# An antibody Fv against a RelE/ParE family toxin

A phenylalanine, set on a strand between an arginine and a histidine, marks the site considered here. The target is a bacterial toxin of the type II toxin-antitoxin RelE/ParE family, and the binder is an antibody Fv. All structures and binding effects below come from computation, and none is an experimental finding.

Target: MAEVSIRFHPLAAEEAEAARSWYFQRNASLSDAFLQELDVAVRNIAEGPERWPSFHSRFRRYLLRRFPFSVVYRSKGAVIEVLAVAHHRRKPGYWRDR

Starting Fv: VH: QVQLQESGPGLVKPSETLSLTCTVSGGKISSFIERWTWIRQSPGKGLEWIGHITYSGSTNYNPSLKSRLTISIDTSKTQFSLKLSSVTAADTAIYYCVRSFNAYSYLIWGQGTMVTVSS VL: DIQMTQSPSSLSASVGDRVTITCQASQDIDDYLNWYQQKPGKAPKLLIYDASNLFTGVPSRFSGSGSGTDFTFTISSLQPEDIATYFCQHIDDDLAAFGGGTKVEIK

Computed backbone of the complex, before any changes:
């Protein structure tokens, strides 16, 4: 099977780090659980990028189970680009111009 | 926020092994999307990527350094390390440890530590 | 192996001048090129990502353009606080390459 390459947009990486840090300040185990869910999300997206719901036509969205975040991504050639690690209370579609 | 701090000897004799440790605080080493990276900067060559390691131990090395280079990781101590053997004056540089998510940009850098290779 | 050739290696300009720095990749890298600013004694700071996008908090006088193999970084009106070394960077999968850097000074 072809290897799908995942890259995080710099602002998505910044969002992931901000969320991780916020959870770490509350409870280190919660921070670890957040990163593990992100890991599972990335692996599931890479394994089947077309399995997850379309979101605003060219984008797709993976919902985390235990955290109020979505992984928003798109295909760019052989690369899957994570555009946002978006908290559900953020303005919808704020990441569109990334 | 995750913080990175380099440590190790500032002076290394020619032909010996340069050894540095990066200590990670404010987080754990616990996911495959993270890249734990060494970058160095010298007056003669500017910035040079050395290599990186993932939390599972998978490494990628700069081909020009690969024969002398070992990067390792200790997730229980939240540390990763650099060993560069058979050093010369050309290895004199500021060494940075860097963390990124599986991303094509380096957002979190240590402060850097100066290593001088001299008799 | 991708090599980045950056020019010039140094330049001097007056406050208010337009400054242009170029970077050339040895292979087509699409728009996967970043620009960093490094002030003396500090770690590099991301300014521009994916050739043309301004990172959070970066002043609008900084800009980037290009795709494929030829890339340009511009400071539209040089300010005293812009004294620094600038460099381009490409990373693909698990390999990274930096340009040689451009030291920018005020005349």
């Amino acid at each position: 099977m072809a290897e799908v390459s995942i890259r995080f947009h710099p602002l998505a990486a910044e969002e992931a780090e901000a969320a991780r840090s916020w959870y770490f300040q509350r409870n280190a185990s919660l921070s670890d659980a957040f990163l593990q869910e992100l890991d599972v999300a990335v692996r599931n997206i890479a394994e089947g990028p077309e399995r997850w719901p379309s979101f605003h036509s060219r984008f797709r969205r993976y919902l985390l189970r235990r955290f109020p975040f979505s992984v928003v991504y798109r295909s760019k050639g052989a690369v899957i680009e994570v555009l946002a690690v978006a908290h559900h209370r953020r303005k919808p579609g704020y990441w569109r111009d990334r | 926020q995750v913080q990175l701090q380099e440590s190790g000897p500032g002076l290394v004799k020619p032909s010996e092994t340069l050894s540095l440790t990066c200590t990670v605080s404010g987080g754990k080493i616990s996911s495959f999307i993270e890249r734990w990276t060494w970058i160095r900067q010298s007056p003669g060559k500017g910035l040079e990527w050395i290599g990186h390691i993932t939390y599972s131990g998978s490494t990628n090395y700069n081909p020009s350094l690969k024969s002398r280079l070992t990067i390792s990781i200790d997730t229980s101590k939240t540390q990763f390390s650099l060993k560069l053997s058979s050093v010369t004056a050309a290895d004199t540089a500021i060494y940075y440890c860097v963390r990124s998510f599986n991303a094509y940009s380096y957002l979190i850098w240590g402060q850097g530590t100066m290593v001088t290779v001299s008799s | 192996d991708i090599q980045m050739t950056q020019s010039p290696s140094s330049l001097s300009a007056s406050v208010g001048d337009r400054v242009t720095i170029t970077c050339q990749a040895s292979q087509d890298i699409d728009d996967y090129l970043n620009w960093y600013q490094q002030k003396p004694g500090k770690a590099p700071k991301l300014l521009i990502y994916d050739a043309s996008n301004l990172f959070t908090g970066v002043p609008s006088r900084f800009s980037g353009s290009g795709s494929g193999t030829d890339f340009t970084f511009t400071i539209s009106s040089l300010q005293p606080e812009d004294i620094a070394t600038y460099f381009c960077q490409h990373i693909d999968d698990d390999l990274a390459a930096f340009g040689g850097g451009t030291k920018v000074e005020i005349k």

Numbering runs sequentially along each chain. Binder residues are marked VH or VL, and unmarked residues belong to the target. Each mutant is made from, and compared with, the best design so far, called the parent sequence.

## VL D31G

The prediction for VL D31G is about the same affinity, so the parent sequence stays. VL Asp31 in CDR-L1 forms a salt bridge with Lys76, whereas glycine makes no steady contact. This charge pair seems to contribute little, as is common where water competes for both partners.

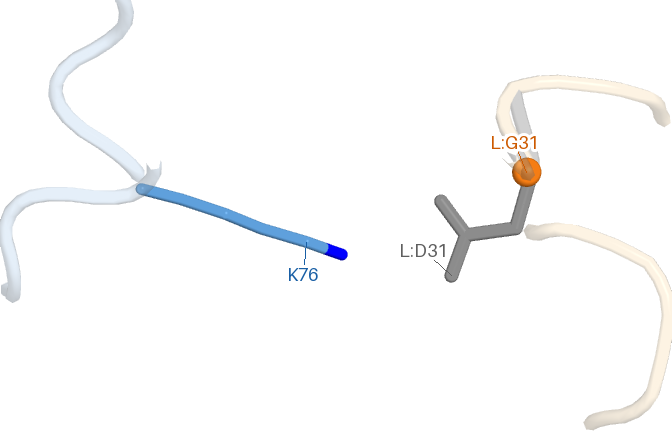
VL D31G near Lys76, with the old side chain in gray, the new one in orange and target residues in blue. Here and below, any dashes link polar atoms that lie close in one sampled model; the text follows the consensus of the predictions, so the two can differ.

## VH I33R

VH I33R is flagged for a large drop in predicted affinity and is discarded. VH Ile33 in CDR-H1 packs against Phe8, Leu38 and Val42, a hydrophobic patch spanning a strand and a helix. Arginine cannot be placed with confidence, but a long, charged side chain is presumably a poor match for this greasy surface.

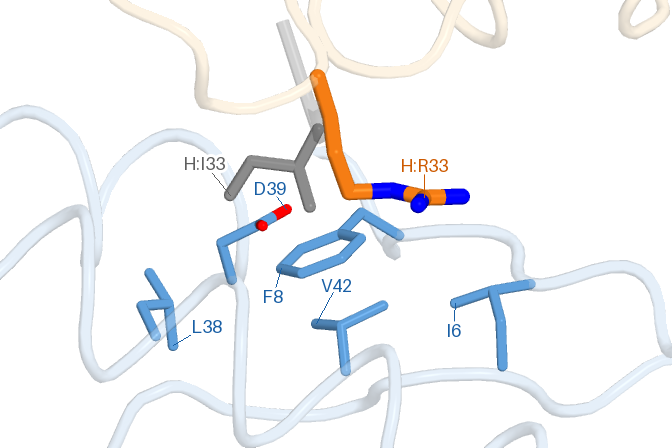
VH I33R with Ile6, Phe8, Leu38, Asp39 and Val42.

## VH R99L

The computed effect of VH R99L is unfavorable, and the swap is dropped. VH Arg99 in CDR-H3 forms a salt bridge with Glu17, while leucine finds no lasting partner. Further along the loop, VH Phe101 leaves Leu35 and VH Asn102 loses its backbone hydrogen bond with Phe8. The arginine probably helps seat CDR-H3, outweighing any repulsion from nearby Arg20.

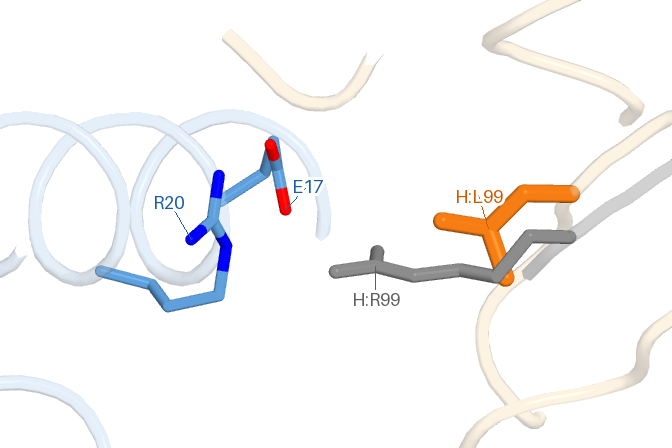
VH R99L with Glu17 and Arg20.

## VL D93N

In silico, VL D93N improves affinity and becomes the parent sequence. VL Asp93 in CDR-L3 hydrogen-bonds to Ser5, but the asparagine shows no steady contact in this model. The swap removes a negative charge while preserving shape; the contacts do not explain the gain.

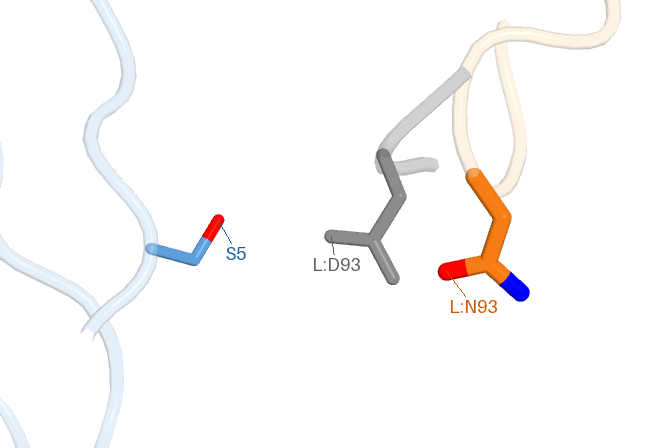
VL D93N with Ser5.

## VH S31Y

After VH S31Y, the binder is expected to lose much affinity, so serine stays. VH Ser31 in CDR-H1 rests on Leu35 and hydrogen-bonds to Asp39. Tyrosine spreads over Asp32, Leu35, Gln36 and Asp39 and hydrogen-bonds to Asp32. However, the bonds from VH Ser30 to Asp32 and from VH Gln1 to Ser21 disappear. The ring may win its contacts by displacing its neighbors.

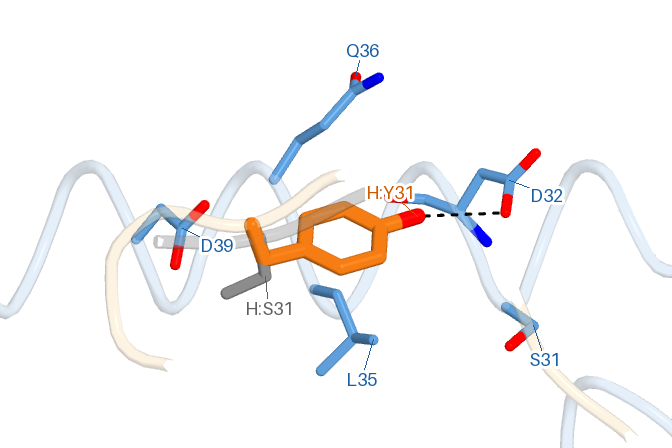
VH S31Y with the target's Ser31, Asp32, Leu35, Gln36 and Asp39.

## VH S30G and VL T56F

The mutant with VH S30G and VL T56F probably binds far less strongly, by prediction, and is set aside. VH Ser30 in CDR-H1 hydrogen-bonds to Asp32, and VL Thr56 in CDR-L2 to Glu14. Glycine only grazes Asp39, and phenylalanine only brushes Leu11 and Glu14. Each swap takes a hydroxyl away from a carboxylate, so either could be responsible.

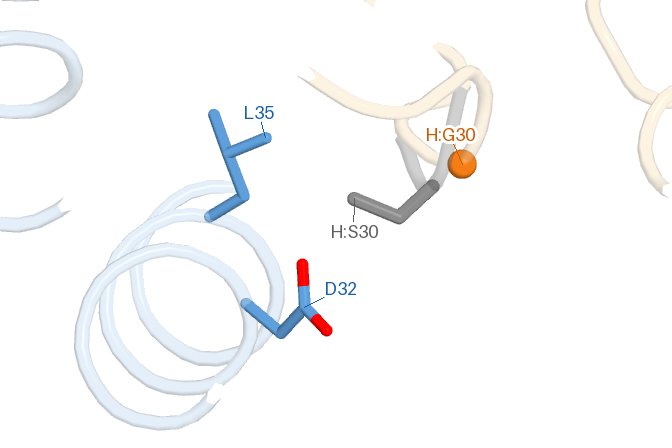
VH S30G with Asp32 and Leu35.

## VH S105K and VL T56N

The prediction for VH S105K with VL T56N is weaker binding, and neither is kept. VH Ser105 in CDR-H3 scarcely reaches Pro10, whereas lysine forms a salt bridge with Glu14. Meanwhile, VL Asn56 gives up the threonine's bond to Glu14 and merely skims Leu11. Hydrogen bonds from VH Gln1, VH Val2 and VH Ser30 also vanish. The new bridge apparently cannot cover these losses, though the swaps cannot be judged separately.

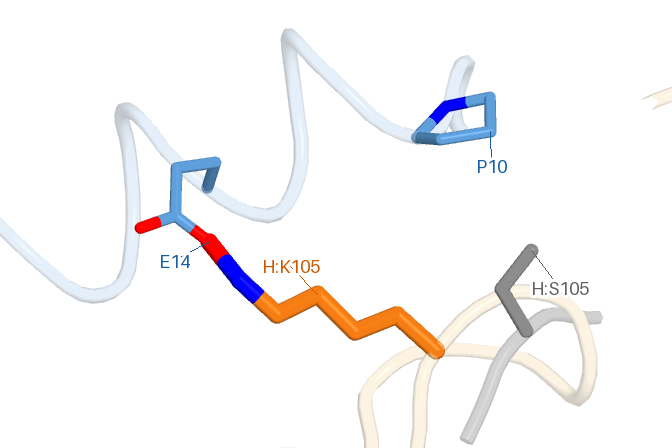
VH S105K with Pro10 and Glu14.

## VH F101Q and VH A103I

Together, VH F101Q and VH A103I are flagged for a steep fall in modelled affinity and are discarded. In CDR-H3, VH Phe101 lies against Ala13 and Ala16, while VH Ala103 has no steady contact in this parent sequence. Neither replacement has a reliable modelled position. Polar glutamine may suit the alanine surface poorly, isoleucine may crowd the loop, or both.

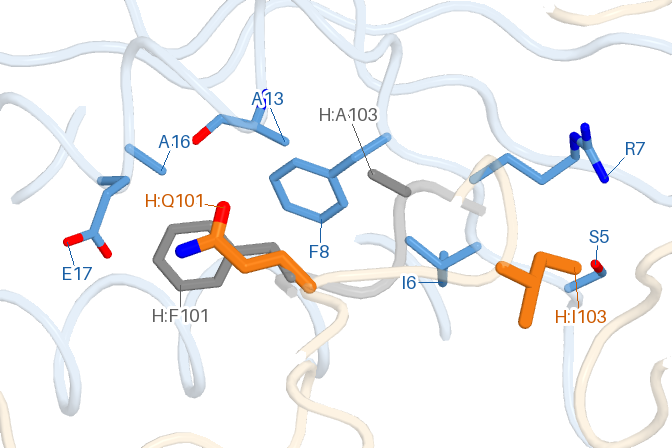
VH F101Q and VH A103I with Ser5, Ile6, Arg7, Phe8, Ala13, Ala16 and Glu17.

## VH S31T

The computed effect of VH S31T is strongly unfavorable, so the parent sequence stands. Threonine packs against Leu35 and Asp39 but lacks the serine's hydrogen bond to Asp39. VH Gln1, VH Val2 and VH Ser30 lose their bonds to Ser21, Glu17 and Asp32, respectively. Together with the tyrosine result, this suggests there is little room even for an extra methyl group.

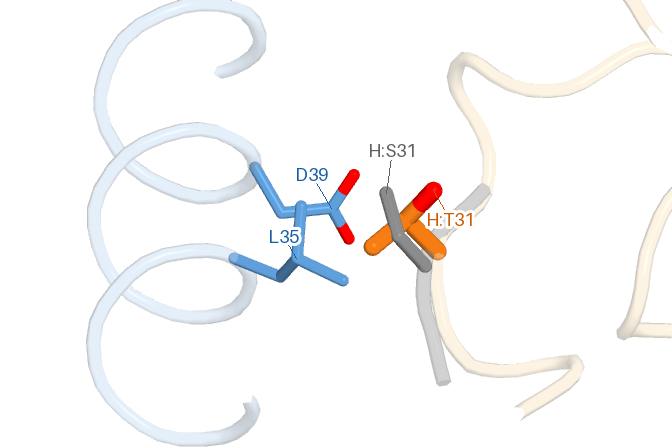
VH S31T with Leu35 and Asp39.

## VH F32E

In silico, VH F32E raises affinity and is carried forward. VH Phe32 in CDR-H1 packs against Asp39, Val42 and Arg43; glutamate retains only the backbone hydrogen bond to Asp39, with no salt bridge to Arg43. Nearby, VH Ile33 gains a backbone bond to Asp39 and VH Ser30 settles against Asp32, although VH Ser31 loses its bond to Asp39. The benefit may come from how the whole loop sits.

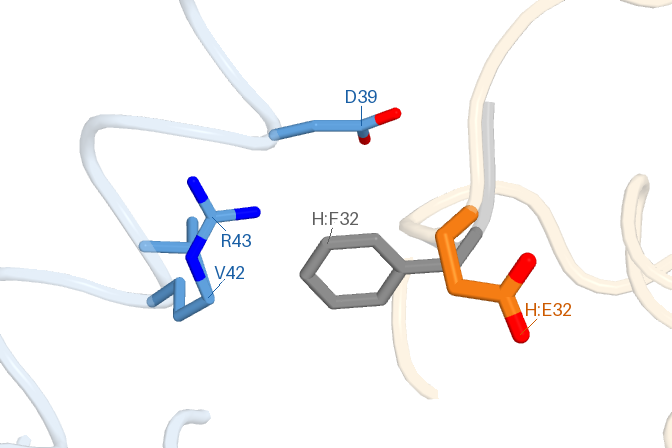
VH F32E with Asp39, Val42 and Arg43.

## VH R35Y

After VH R35Y, the binder is expected to gain affinity, and this mutant becomes the parent sequence. Neither side chain at this CDR-H1 position contacts the target steadily. The only addition is distant, where VL Phe55 packs against Glu14. An indirect effect on loop support is possible, but the contacts leave the cause open.

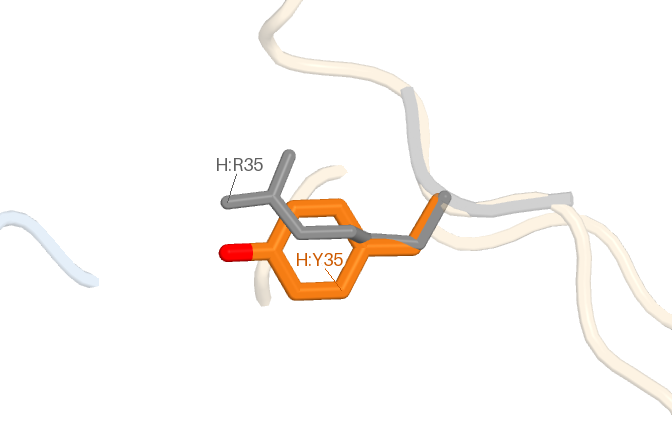
VH R35Y, with no target residue close enough to be drawn.

## VH S31Y on the updated parent sequence

In this background, VH S31Y is predicted to bind far less strongly and is again rejected. Serine now just packs against Leu35, while tyrosine covers the helix from Asp32 to Asp39 and bonds to the Asp32 backbone. VH Gln1 and VH Val2 lose their hold on Glu17 and Ser21. Size remains the likely problem.

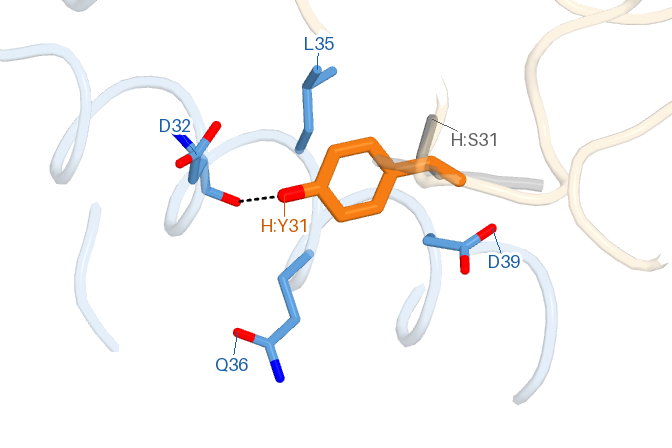
VH S31Y with Asp32, Leu35, Gln36 and Asp39.

## VH G26L and VH Y104N

The prediction for VH G26L with VH Y104N is stronger binding, and both enter the parent sequence. In CDR-H1, leucine preserves the glycine's backbone hydrogen bond to Arg20. In CDR-H3, VH Tyr104 packs against Arg7, whereas asparagine only lightly meets Phe8, His9, Pro10 and Ala13. VH Ala103 takes over the packing on Arg7. This mutant alone cannot show which swap helps.

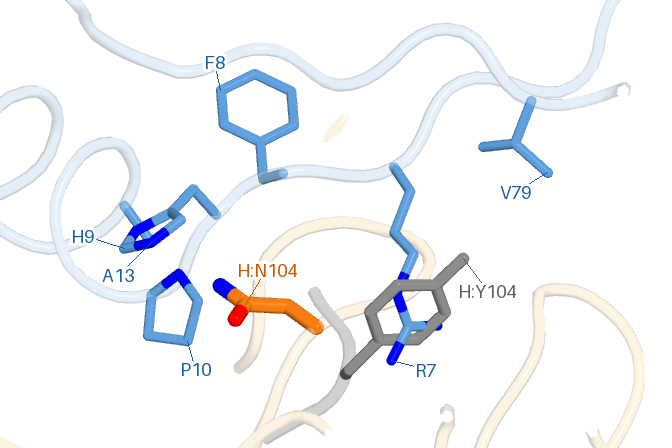
VH Y104N with Arg7, Phe8, His9, Pro10, Ala13 and Val79.

## VH N104Y

VH N104Y registers as roughly flat in predicted affinity, so asparagine stays. The restored tyrosine packs against Arg7, and VH Ala103 shifts from Arg7 to Phe8. The two arrangements appear interchangeable, which points to VH G26L as the source of the preceding gain. Leucine may restrict a loop that glycine leaves flexible, since it adds no contact of its own.

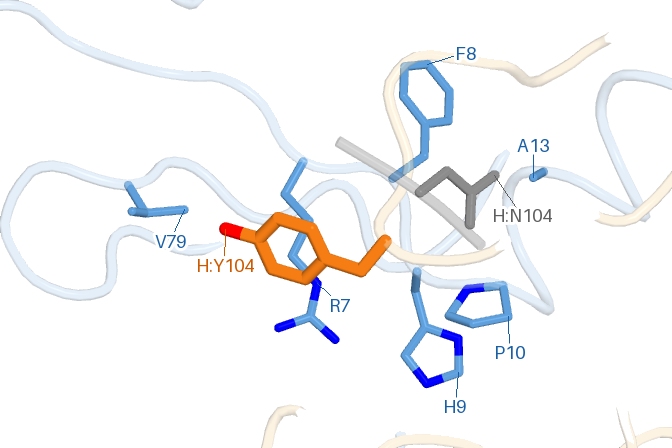
VH N104Y with Arg7, Phe8, His9, Pro10, Ala13 and Val79.

## VL Y49K

The computed effect of VL Y49K is unfavorable, and tyrosine is retained. This framework residue packs against His9 and Pro10 and hydrogen-bonds to His9. Lysine keeps the packing but not the bond. CDR-H1 also shifts toward Leu35, losing its backbone bonds to Asp39 and the contact of VH Ile33 with Val42. A rigid ring may position the Fv better than a flexible, charged chain.

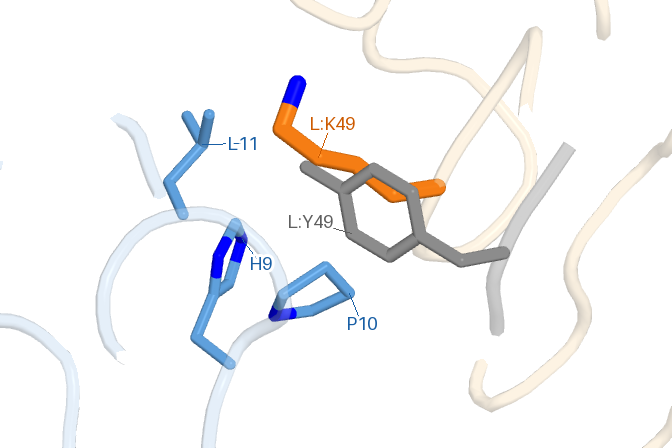
VL Y49K with His9, Pro10 and Leu11.

## VL Y32H

In silico, VL Y32H is about on par with the parent sequence and is not adopted. VL Tyr32 in CDR-L1 packs against Arg7 and Val79, while the smaller histidine makes no steady contact. Backbone bonds from VH Ala103 and VL Ile91 to Arg7 also go, as VH Phe101 gains contact with Glu17. This edge of the interface seems forgiving.

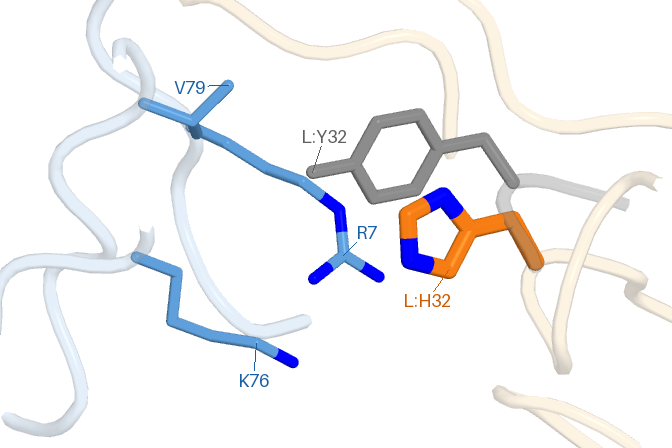
VL Y32H with Arg7, Lys76 and Val79.

## The resulting design

The best design carries VH G26L, VH F32E, VH R35Y, VH Y104N and VL D93N. Its predicted binding is far better than that of the starting Fv, and its interface is modelled with confidence.

Final Fv: VH: QVQLQESGPGLVKPSETLSLTCTVSLGKISSEIEYWTWIRQSPGKGLEWIGHITYSGSTNYNPSLKSRLTISIDTSKTQFSLKLSSVTAADTAIYYCVRSFNANSYLIWGQGTMVTVSS VL: DIQMTQSPSSLSASVGDRVTITCQASQDIDDYLNWYQQKPGKAPKLLIYDASNLFTGVPSRFSGSGSGTDFTFTISSLQPEDIATYFCQHIDNDLAAFGGGTKVEIK

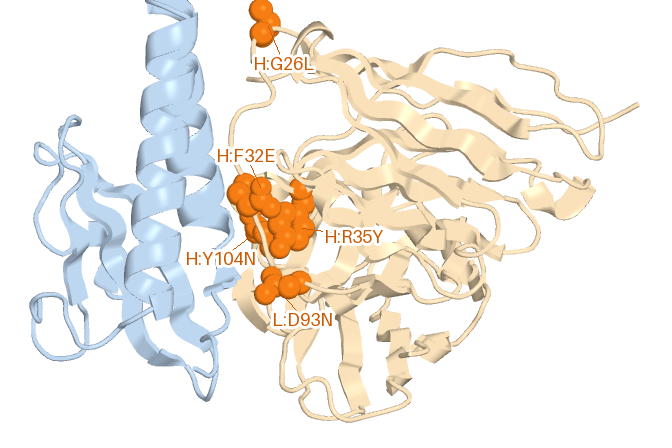
The final complex, with the target in pale blue, the binder in pale orange and the changed side chains as orange spheres.

## What this target wants from a binder

The predictions favor a hydrophobic side chain at VH 33 against Phe8, Leu38 and Val42, an arginine at VH 99 facing Glu17, and a tyrosine at VL 49 against His9 and Pro10. They also favor a small serine at VH 31 beside Leu35. Paired swaps suggest, less firmly, keeping VH Phe101 over Ala13 and Ala16, and hydroxyls at VH 30 and VL 56 for Asp32 and Glu14.

The models also prefer VH Glu32, VH Tyr35, VL Asn93 and probably VH Leu26, though none introduces a new side-chain contact when swapped in. VL 31, VL 32 and VH 104 tolerate the alternatives tried. The changes to avoid are arginine in the hydrophobic patch, extra bulk at VH 31, and new local contacts that cost hydrogen bonds elsewhere along the target's helices.